# Mutating an antibody Fv against a pyridoxamine 5'-phosphate oxidase-like protein

The target was a pyridoxamine 5'-phosphate oxidase-like domain-containing protein from Eubacteriales. All structures and binding effects here were predicted by a model, and experiments might show otherwise.

Target sequence: MDFLKEFEMTMESSATLALATSVDNAPNVRIITFYYDNQNNNVVYFPTFKQSAKTVEISQNNKVAFTTIPDGKVGIVRVKNAMIQKSDLTVHDIKAGITKKYPGFEATVANAGSMMEVYEIHFNEAEVTVGYGNVGKLTL

Starting Fv: VH: EVQLVESGAEVKKPGSSVKVSCKASGYTLKTHIIHWVRQAPGQGLEWMGGIVRALNKTYYAQKFQGRVTITADESTSTAYMELSSLRSEDTAVYYCARPLTNDNEYTGVWGQGTTVTVSS VL: QSALTQPASVSGSLGQSVTISCTGTSSDLGDDYYISWYQQHPGKAPNLMIYESTRASGVSNRFSGSKSGNTASLTISGLQAEDEADYYCSSYKSSSNFVFGGGTKLTVL

A model of the two together, with the target as the first chain:
């Protein structure tokens, strides 16, 4: 089993992921859309609204985790001990990449793009599950 | 301490090419945007183009399309701008820049500028 | 061509306030555009002063930026001699469209 290829296939095909945050041992989780490119396989980018409570949480604790969400294809990527930071990219920079997998995003940017900003999630390790019992760990 | 250090001044003849280097120091080049901006004597700032490693894209201002090539070498943390078919009006200071950032410090970084003089 | 229009020069006396304007169209300064201001002293590279309405690190609170409609403004209060420089606005929406204004020379009288 080539778990690096399974990781890349899963990340390219997934439209959303579940992002976990915490502040003072209080966890929180939400579904986000994201941009990913296999040429930079240890980072994902996601849009969020400016001045949300989430931006305050991230500034207080930049350690995060995430999982991809299965969509009928085999393969689940889990990332622990990731670090999040604000990005130099704008929502317009990542719009096309997200829209490929989440078509409604184009309208979201048209209606609310000026109220959005982009964050980066950096990680060095990932766990890939491919069906029952096939688990691989990667250093990226 | 993020810095952008450009190559030295150049004197060129019309019709030749120039290639300016921009070496980044610190932890920035892999995911950051490098823009190229020039300034003719006594004139304003003019964006030429930029390389966006995070998107695997290079953009060029329409005025320079076909004459400018912007590249980067990630292993040496160096970006390059090459301008061909030089004319006297290409005499300018050429800057590489990360002119703004969304980080908490809001720190822009500019190279020191490379003077290119085009004369016969 | 410059899509952002700035006055060629402005002047003010020590201790006074000045405002430098930057005007474009909705395709250059609309709600989705990020506006920045740069200061440039002779022989030096430009320095970022304002990103949107936020001052860059180390910039005096005498500098402020705002945008209304298709006009961005840089206001410098309490003018000092060292404020005498060239000032540029810029706008971008994405990395493919980065635009500078023509620049404004500020003279402190």

The site centred on the target stretch from Lys86 to Asp93, which ran from a strand through a loop into a helix. The Tyr35–Gln39 loop lay under the Fv's heavy chain, and Ser114 under its light chain. Numbering is sequential along each chain, and binder residues are labelled heavy or light.

## Heavy loops around target Asp88 and Asn40

The first mutant carried heavy Thr101→Asn in CDR-H3, where the threonine had only grazed target Asp88. What followed was a large predicted impairment of binding relative to the starting Fv, which remained the template (the best design so far). The mutant had no reliable pose, a loss that so faint a contact did not explain.

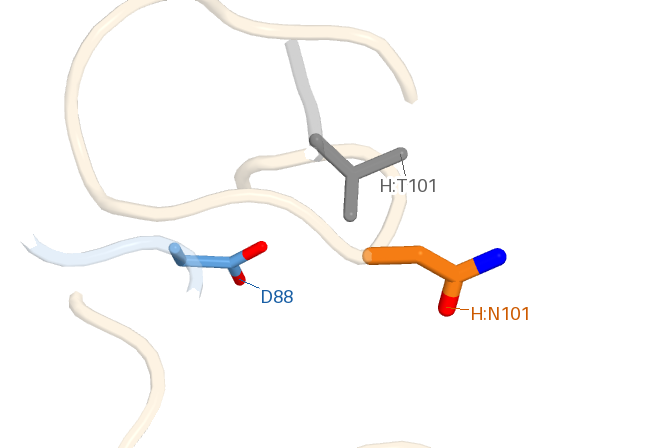
Heavy Thr101→Asn overlaid on the template pose near target Asp88, with the old side chain gray, the new one orange and the target blue. Only one of the repeated predictions is pictured each time, with dashes for its possible hydrogen bonds; only those that persist from model to model count as bonds in the text.

Heavy Asn102→Thr was paired with light Ser94→Thr. The asparagine had rested on target Lys86, Ser87 and Asp88, hydrogen-bonding to the last two, and the serine had touched target His92. The pair probably impaired binding severely, according to the model, and no dependable pose emerged. Branched threonine may have fitted either loop poorly.

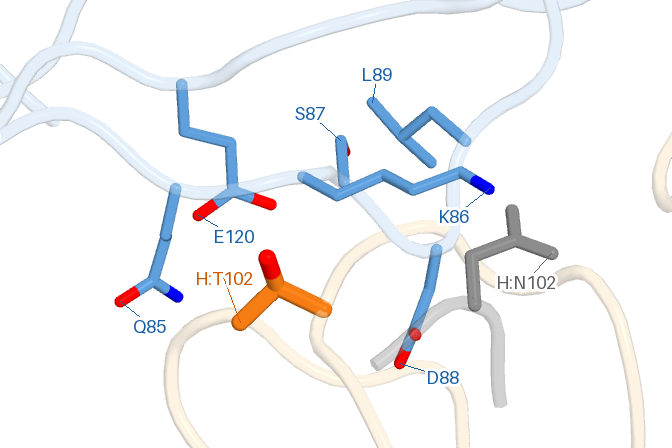
Heavy Asn102→Thr overlaid on the template pose beside target Lys86, Ser87 and Asp88.

Heavy Arg53→Ile replaced a CDR-H2 residue that had brushed target Asn40. When it was introduced into the template, predicted binding was greatly weakened, and the Fv could not be placed with confidence. Losing positive charge near an acidic site may have mattered, though the contacts did not show this.

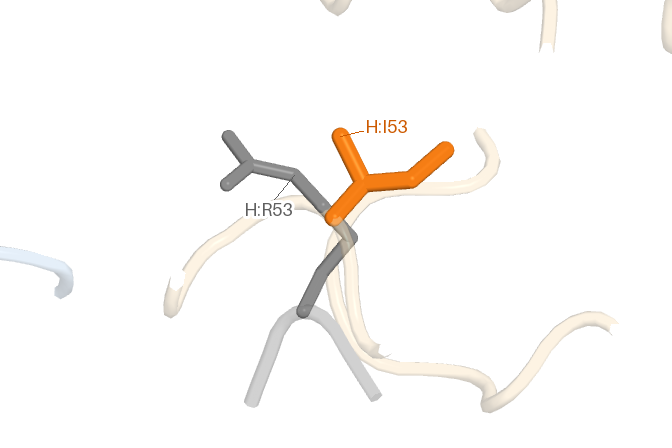
Heavy Arg53→Ile overlaid on the template pose, with no target residue near enough to draw.

Heavy His32→Arg lengthened a CDR-H1 side chain that had scarcely reached target Asp88. Benchmarked against the template, this mutant ranked higher for predicted binding and replaced it. The arginine formed a salt bridge with Asp88, the likely source of the gain. Heavy Leu55 also met target Leu89, and light Asp32 settled against target Ser114. In exchange, heavy Asn102 lost some contacts, and heavy Tyr106 lost its hydrogen bond to target Lys86.

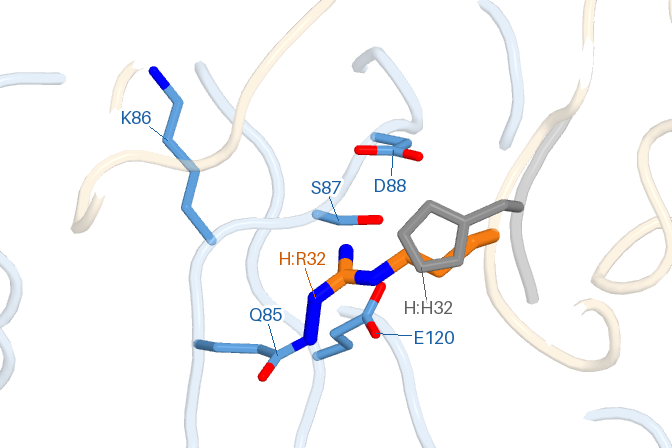
Heavy His32→Arg with target Gln85, Lys86, Asp88 and Glu120.

Heavy Arg53→Tyr came with heavy Tyr106→Phe. The arginine's backbone now hydrogen-bonded to target Asn40, while heavy Tyr106 had no lasting contact. Relative to the template, the pair made a far poorer predicted binder with no trustworthy pose. As with isoleucine, heavy position 53 lost its charge, but the second mutation could also have contributed.

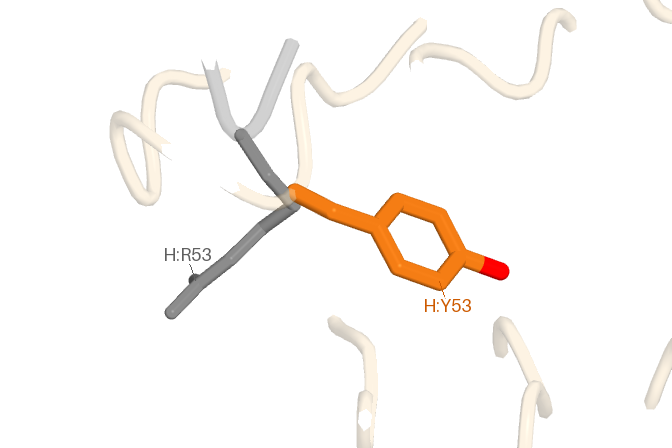
Heavy Arg53→Tyr overlaid on the template pose, with no target residue in drawing range.

## Both chains along the target's Asp88–His92 stretch

The next mutant combined heavy Arg98→Tyr and light Tyr34→Trp. The arginine had formed a salt bridge with target Asp88, and light Tyr34 had lain against target Thr90 while hydrogen-bonding to the target Met116 backbone. A large impairment of computed binding followed, leaving the pose uncertain. The removed charge and the bulkier ring were both plausible causes.

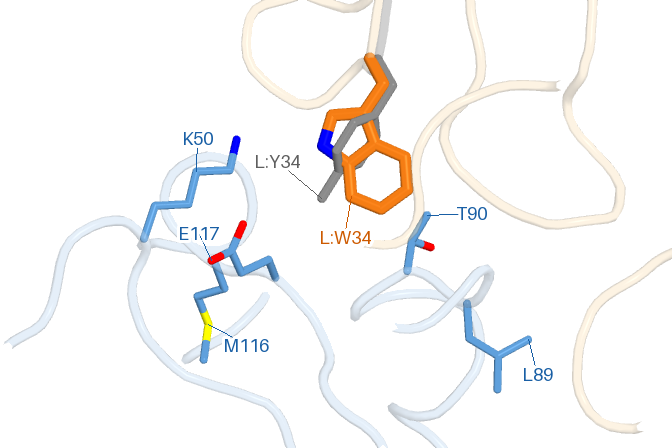
Light Tyr34→Trp overlaid on the template pose near target Thr90 and Met116.

Light Tyr34→His changed that same neighbour of Thr90 and Met116, alongside light Phe98→Val at a position without persistent target contact. By the prediction, the pair probably improved binding, and it was carried into the template. The histidine kept the Thr90 contact without the Met116 hydrogen bond, and heavy Asn102 eased off target Lys86. The contacts did not explain the gain, and neither mutation could be credited alone.

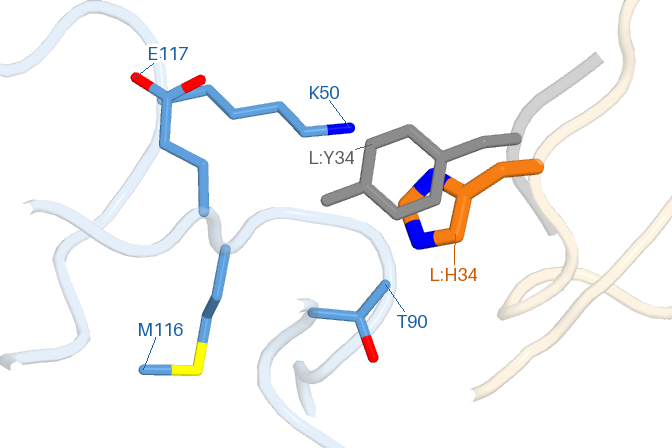
Light Tyr34→His with target Lys50, Thr90, Met116 and Glu117.

Heavy Lys30→Asp was joined by light Tyr92→Leu. The lysine had skimmed target Asn40 and Asn42, and the tyrosine had leaned on target Thr90. With both in the template, modelled binding was much weakened, and no settled pose was found. An added acid may have suited this acidic region badly, or leucine may have covered Thr90 less well.

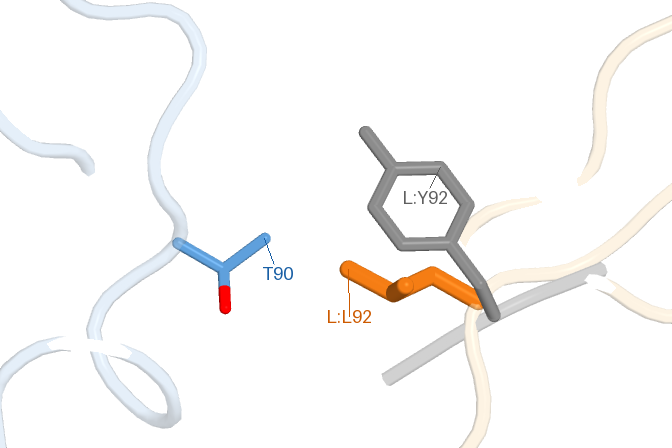
Light Tyr92→Leu overlaid on the template pose at target Thr90.

Heavy Asn102→Asp altered a residue by then only loosely touching target Lys86, Ser87 and Asp88. Against the template, the mutant ranked far lower for predicted binding and lacked a credible pose. Because aspartate has almost the shape of asparagine, repulsion from Asp88 was the likeliest reason.

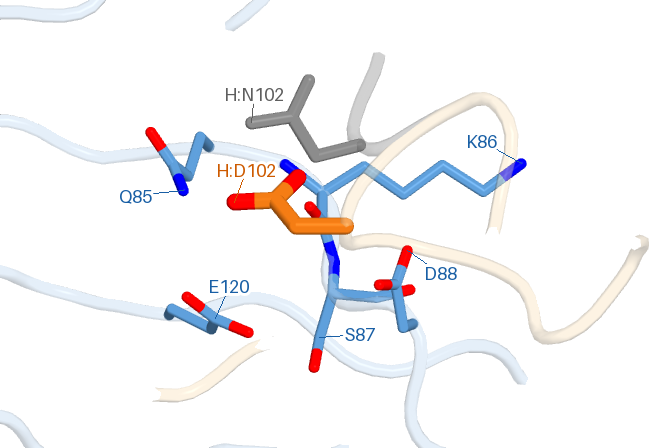
Heavy Asn102→Asp overlaid on the template pose near target Lys86, Asp88 and Glu120.

Light Asp31→His and Asp32→Gln removed two CDR-L1 acids. The first had grazed target Ser114, while the second had touched and hydrogen-bonded to both target His92 and the Ser114 backbone. The mutations made the Fv a much poorer binder in the model, with no clear placement. Glutamine may have been an inadequate substitute for the carboxylate in those bonds, although its effect was not isolated.

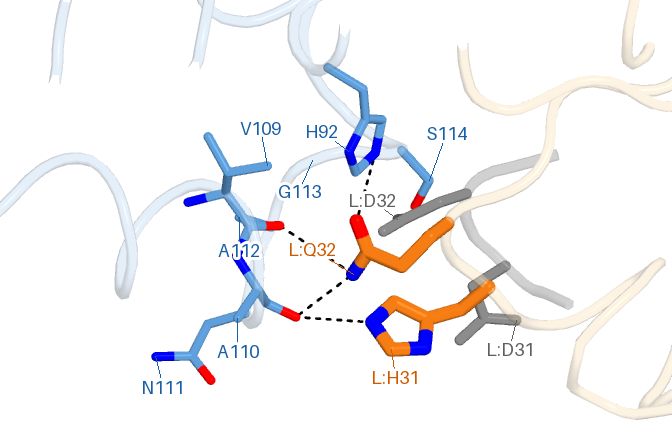
Light Asp31→His and Asp32→Gln with target His92, Gly113 and Ser114.

## The flanks and centre of the site

The template was next changed by heavy Arg32→Lys and heavy Ala54→Ser. The arginine by now made only glancing contact with target Gln85, Asp88 and Glu120, and the alanine sat against target Tyr45. The predicted result was a severe impairment of binding, without a reliable pose. A hydroxyl beside the aromatic ring, or the shorter reach of lysine, might have been responsible.

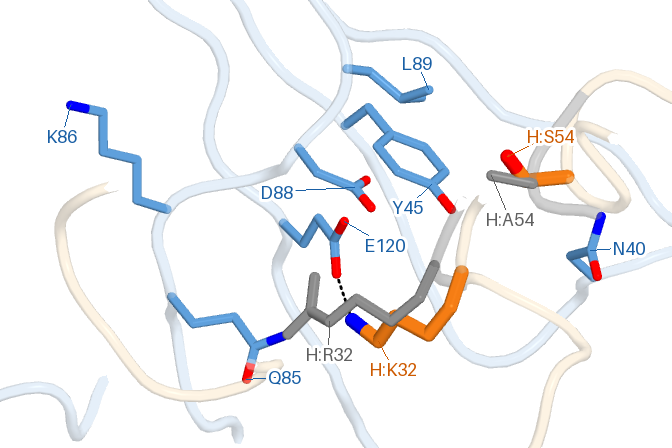
Heavy Arg32→Lys and Ala54→Ser with target Tyr45, Asp88 and Glu120.

Light Leu29→Met accompanied light His34→Tyr. The leucine had made no stable target contact, and the histidine had rested on target Thr90. The model indicated that the pair probably impaired binding. Methionine likewise made no stable contact, while tyrosine kept Thr90 and regained the bond to the target Met116 backbone. That extra bond was evidently no guarantee of a better design, though methionine may have disturbed the loop.

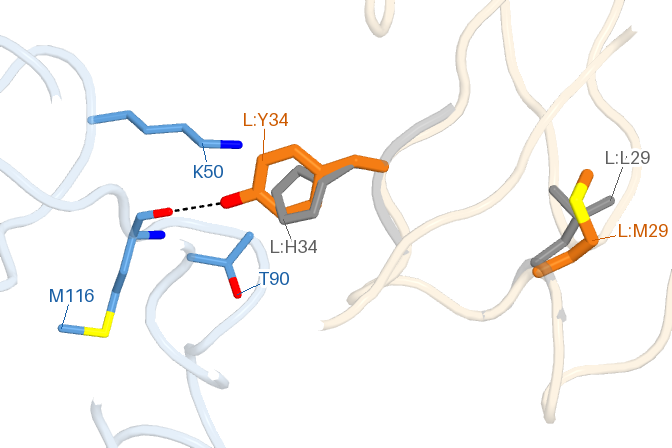
Light Leu29→Met and His34→Tyr with target Lys50, Thr90 and Met116.

Heavy Asn56→Tyr was combined with light Tyr92→Leu. The asparagine had hydrogen-bonded to target Asp37 and touched target Gln39, and light Tyr92 had covered target Thr90. When both entered the template, expected binding was weakened. The new tyrosine lay against target Gln39 and Asn40 and bonded to the Gln39 backbone, but the Asp37 bond was gone and leucine hardly reached Thr90. The new contacts apparently did not repay these losses.

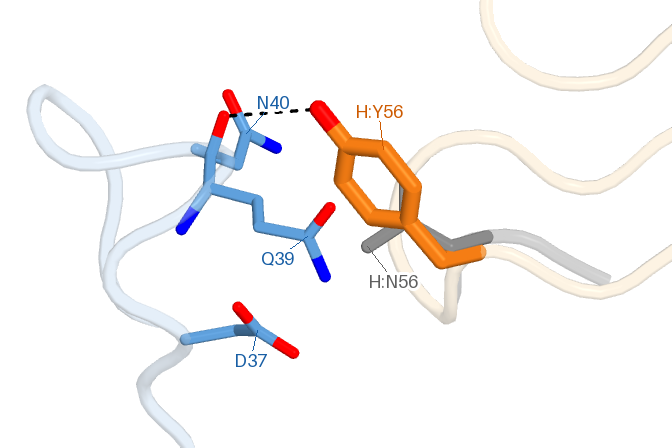
Heavy Asn56→Tyr with target Asp37, Gln39 and Asn40.

Heavy Leu55→Val and light Ser94→Ala trimmed two side chains. The leucine had nestled against target Tyr35 and Asp93, and the serine against target His92. Compared with the template, the mutant ranked far lower for computed binding, and its pose was unresolved. The smaller residues may have left gaps at either spot.

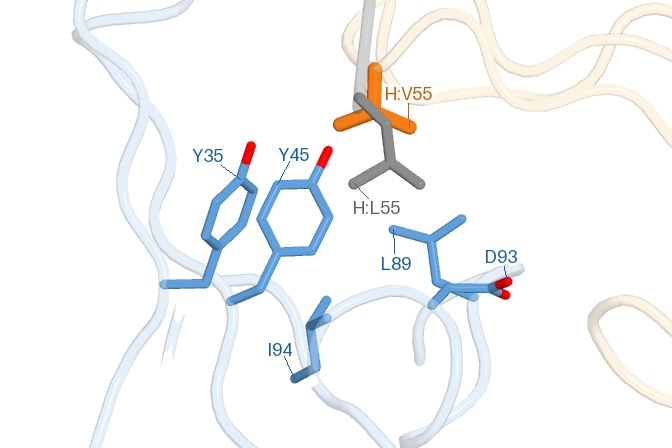
Heavy Leu55→Val with target Tyr35, Tyr45, Leu89 and Asp93.

Heavy Arg32→Lys was tried again, now with heavy Pro99→Lys. The arginine had brushed target Gln85, Asp88 and Glu120, and the proline had pressed against Asp88. Relative to the template, the pair made a far better predicted binder and was kept. Heavy Lys99 formed a salt bridge with Asp88, whereas heavy Lys32 held no steady contact. Heavy Thr101 gained a hydrogen bond to Asp88 and contact with target Lys86, and heavy Thr31 shifted from target His122 to Asn40. The new bridge offered a likely explanation, although neither mutation was tested alone.

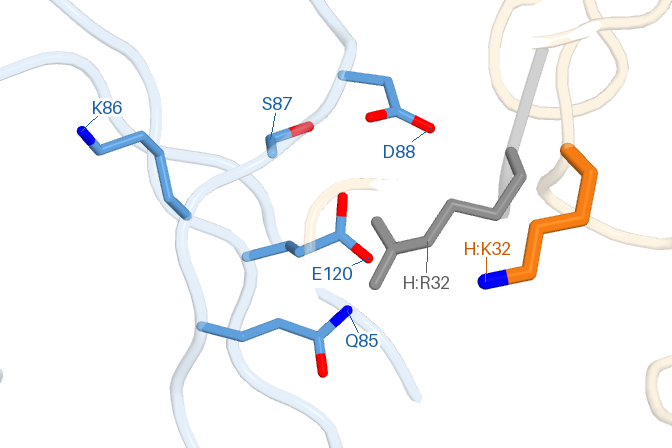
Heavy Arg32→Lys with target Gln85, Lys86, Asp88 and Glu120.

## The whole interface

That mutant was the best overall and ranked far above the start for predicted binding. It differed from the starting Fv by heavy His32→Lys and Pro99→Lys and by light Tyr34→His and Phe98→Val.

Final Fv: VH: EVQLVESGAEVKKPGSSVKVSCKASGYTLKTKIIHWVRQAPGQGLEWMGGIVRALNKTYYAQKFQGRVTITADESTSTAYMELSSLRSEDTAVYYCARKLTNDNEYTGVWGQGTTVTVSS VL: QSALTQPASVSGSLGQSVTISCTGTSSDLGDDYHISWYQQHPGKAPNLMIYESTRASGVSNRFSGSKSGNTASLTISGLQAEDEADYYCSSYKSSSNVVFGGGTKLTVL

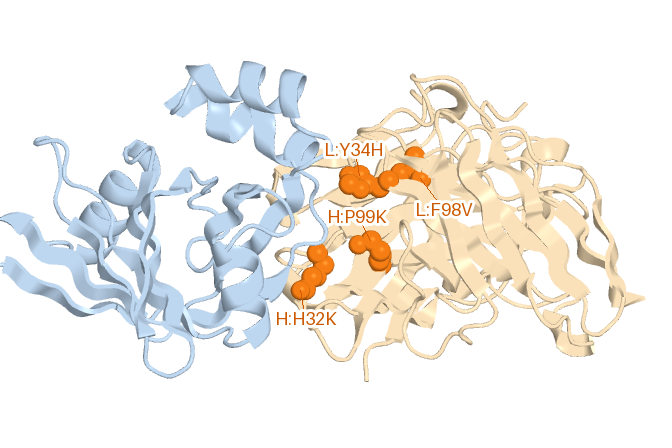
The whole final complex, with the target pale blue, the binder pale orange and side chains that differ from the start as orange spheres.

The predictions favored positive charge and hydrogen-bond donors around target Asp88, supplied by heavy Arg98, Lys99 and Thr101. Next to these, they favored nonpolar side chains, with heavy Ile33 on target Leu89, small heavy Ala54 on target Tyr45 and heavy Leu55 on target Tyr35. Heavy Asn56 provided an amide for target Asp37. The preferred light chain placed the rings of light His34 and Tyr92 on target Thr90, the acid of light Asp32 at target His92 and Ser114, and the small polar light Ser94 and Ser95 by target Asp93.

The clearest things to avoid, from single mutants, were aspartate at heavy 102, asparagine at heavy 101 and isoleucine in place of heavy Arg53. With less certainty, the double mutants argued against removing the charges of heavy Lys30, heavy Arg98 or light Asp32, shortening heavy Leu55, enlarging the ring at light 34, or giving up the ring of light Tyr92.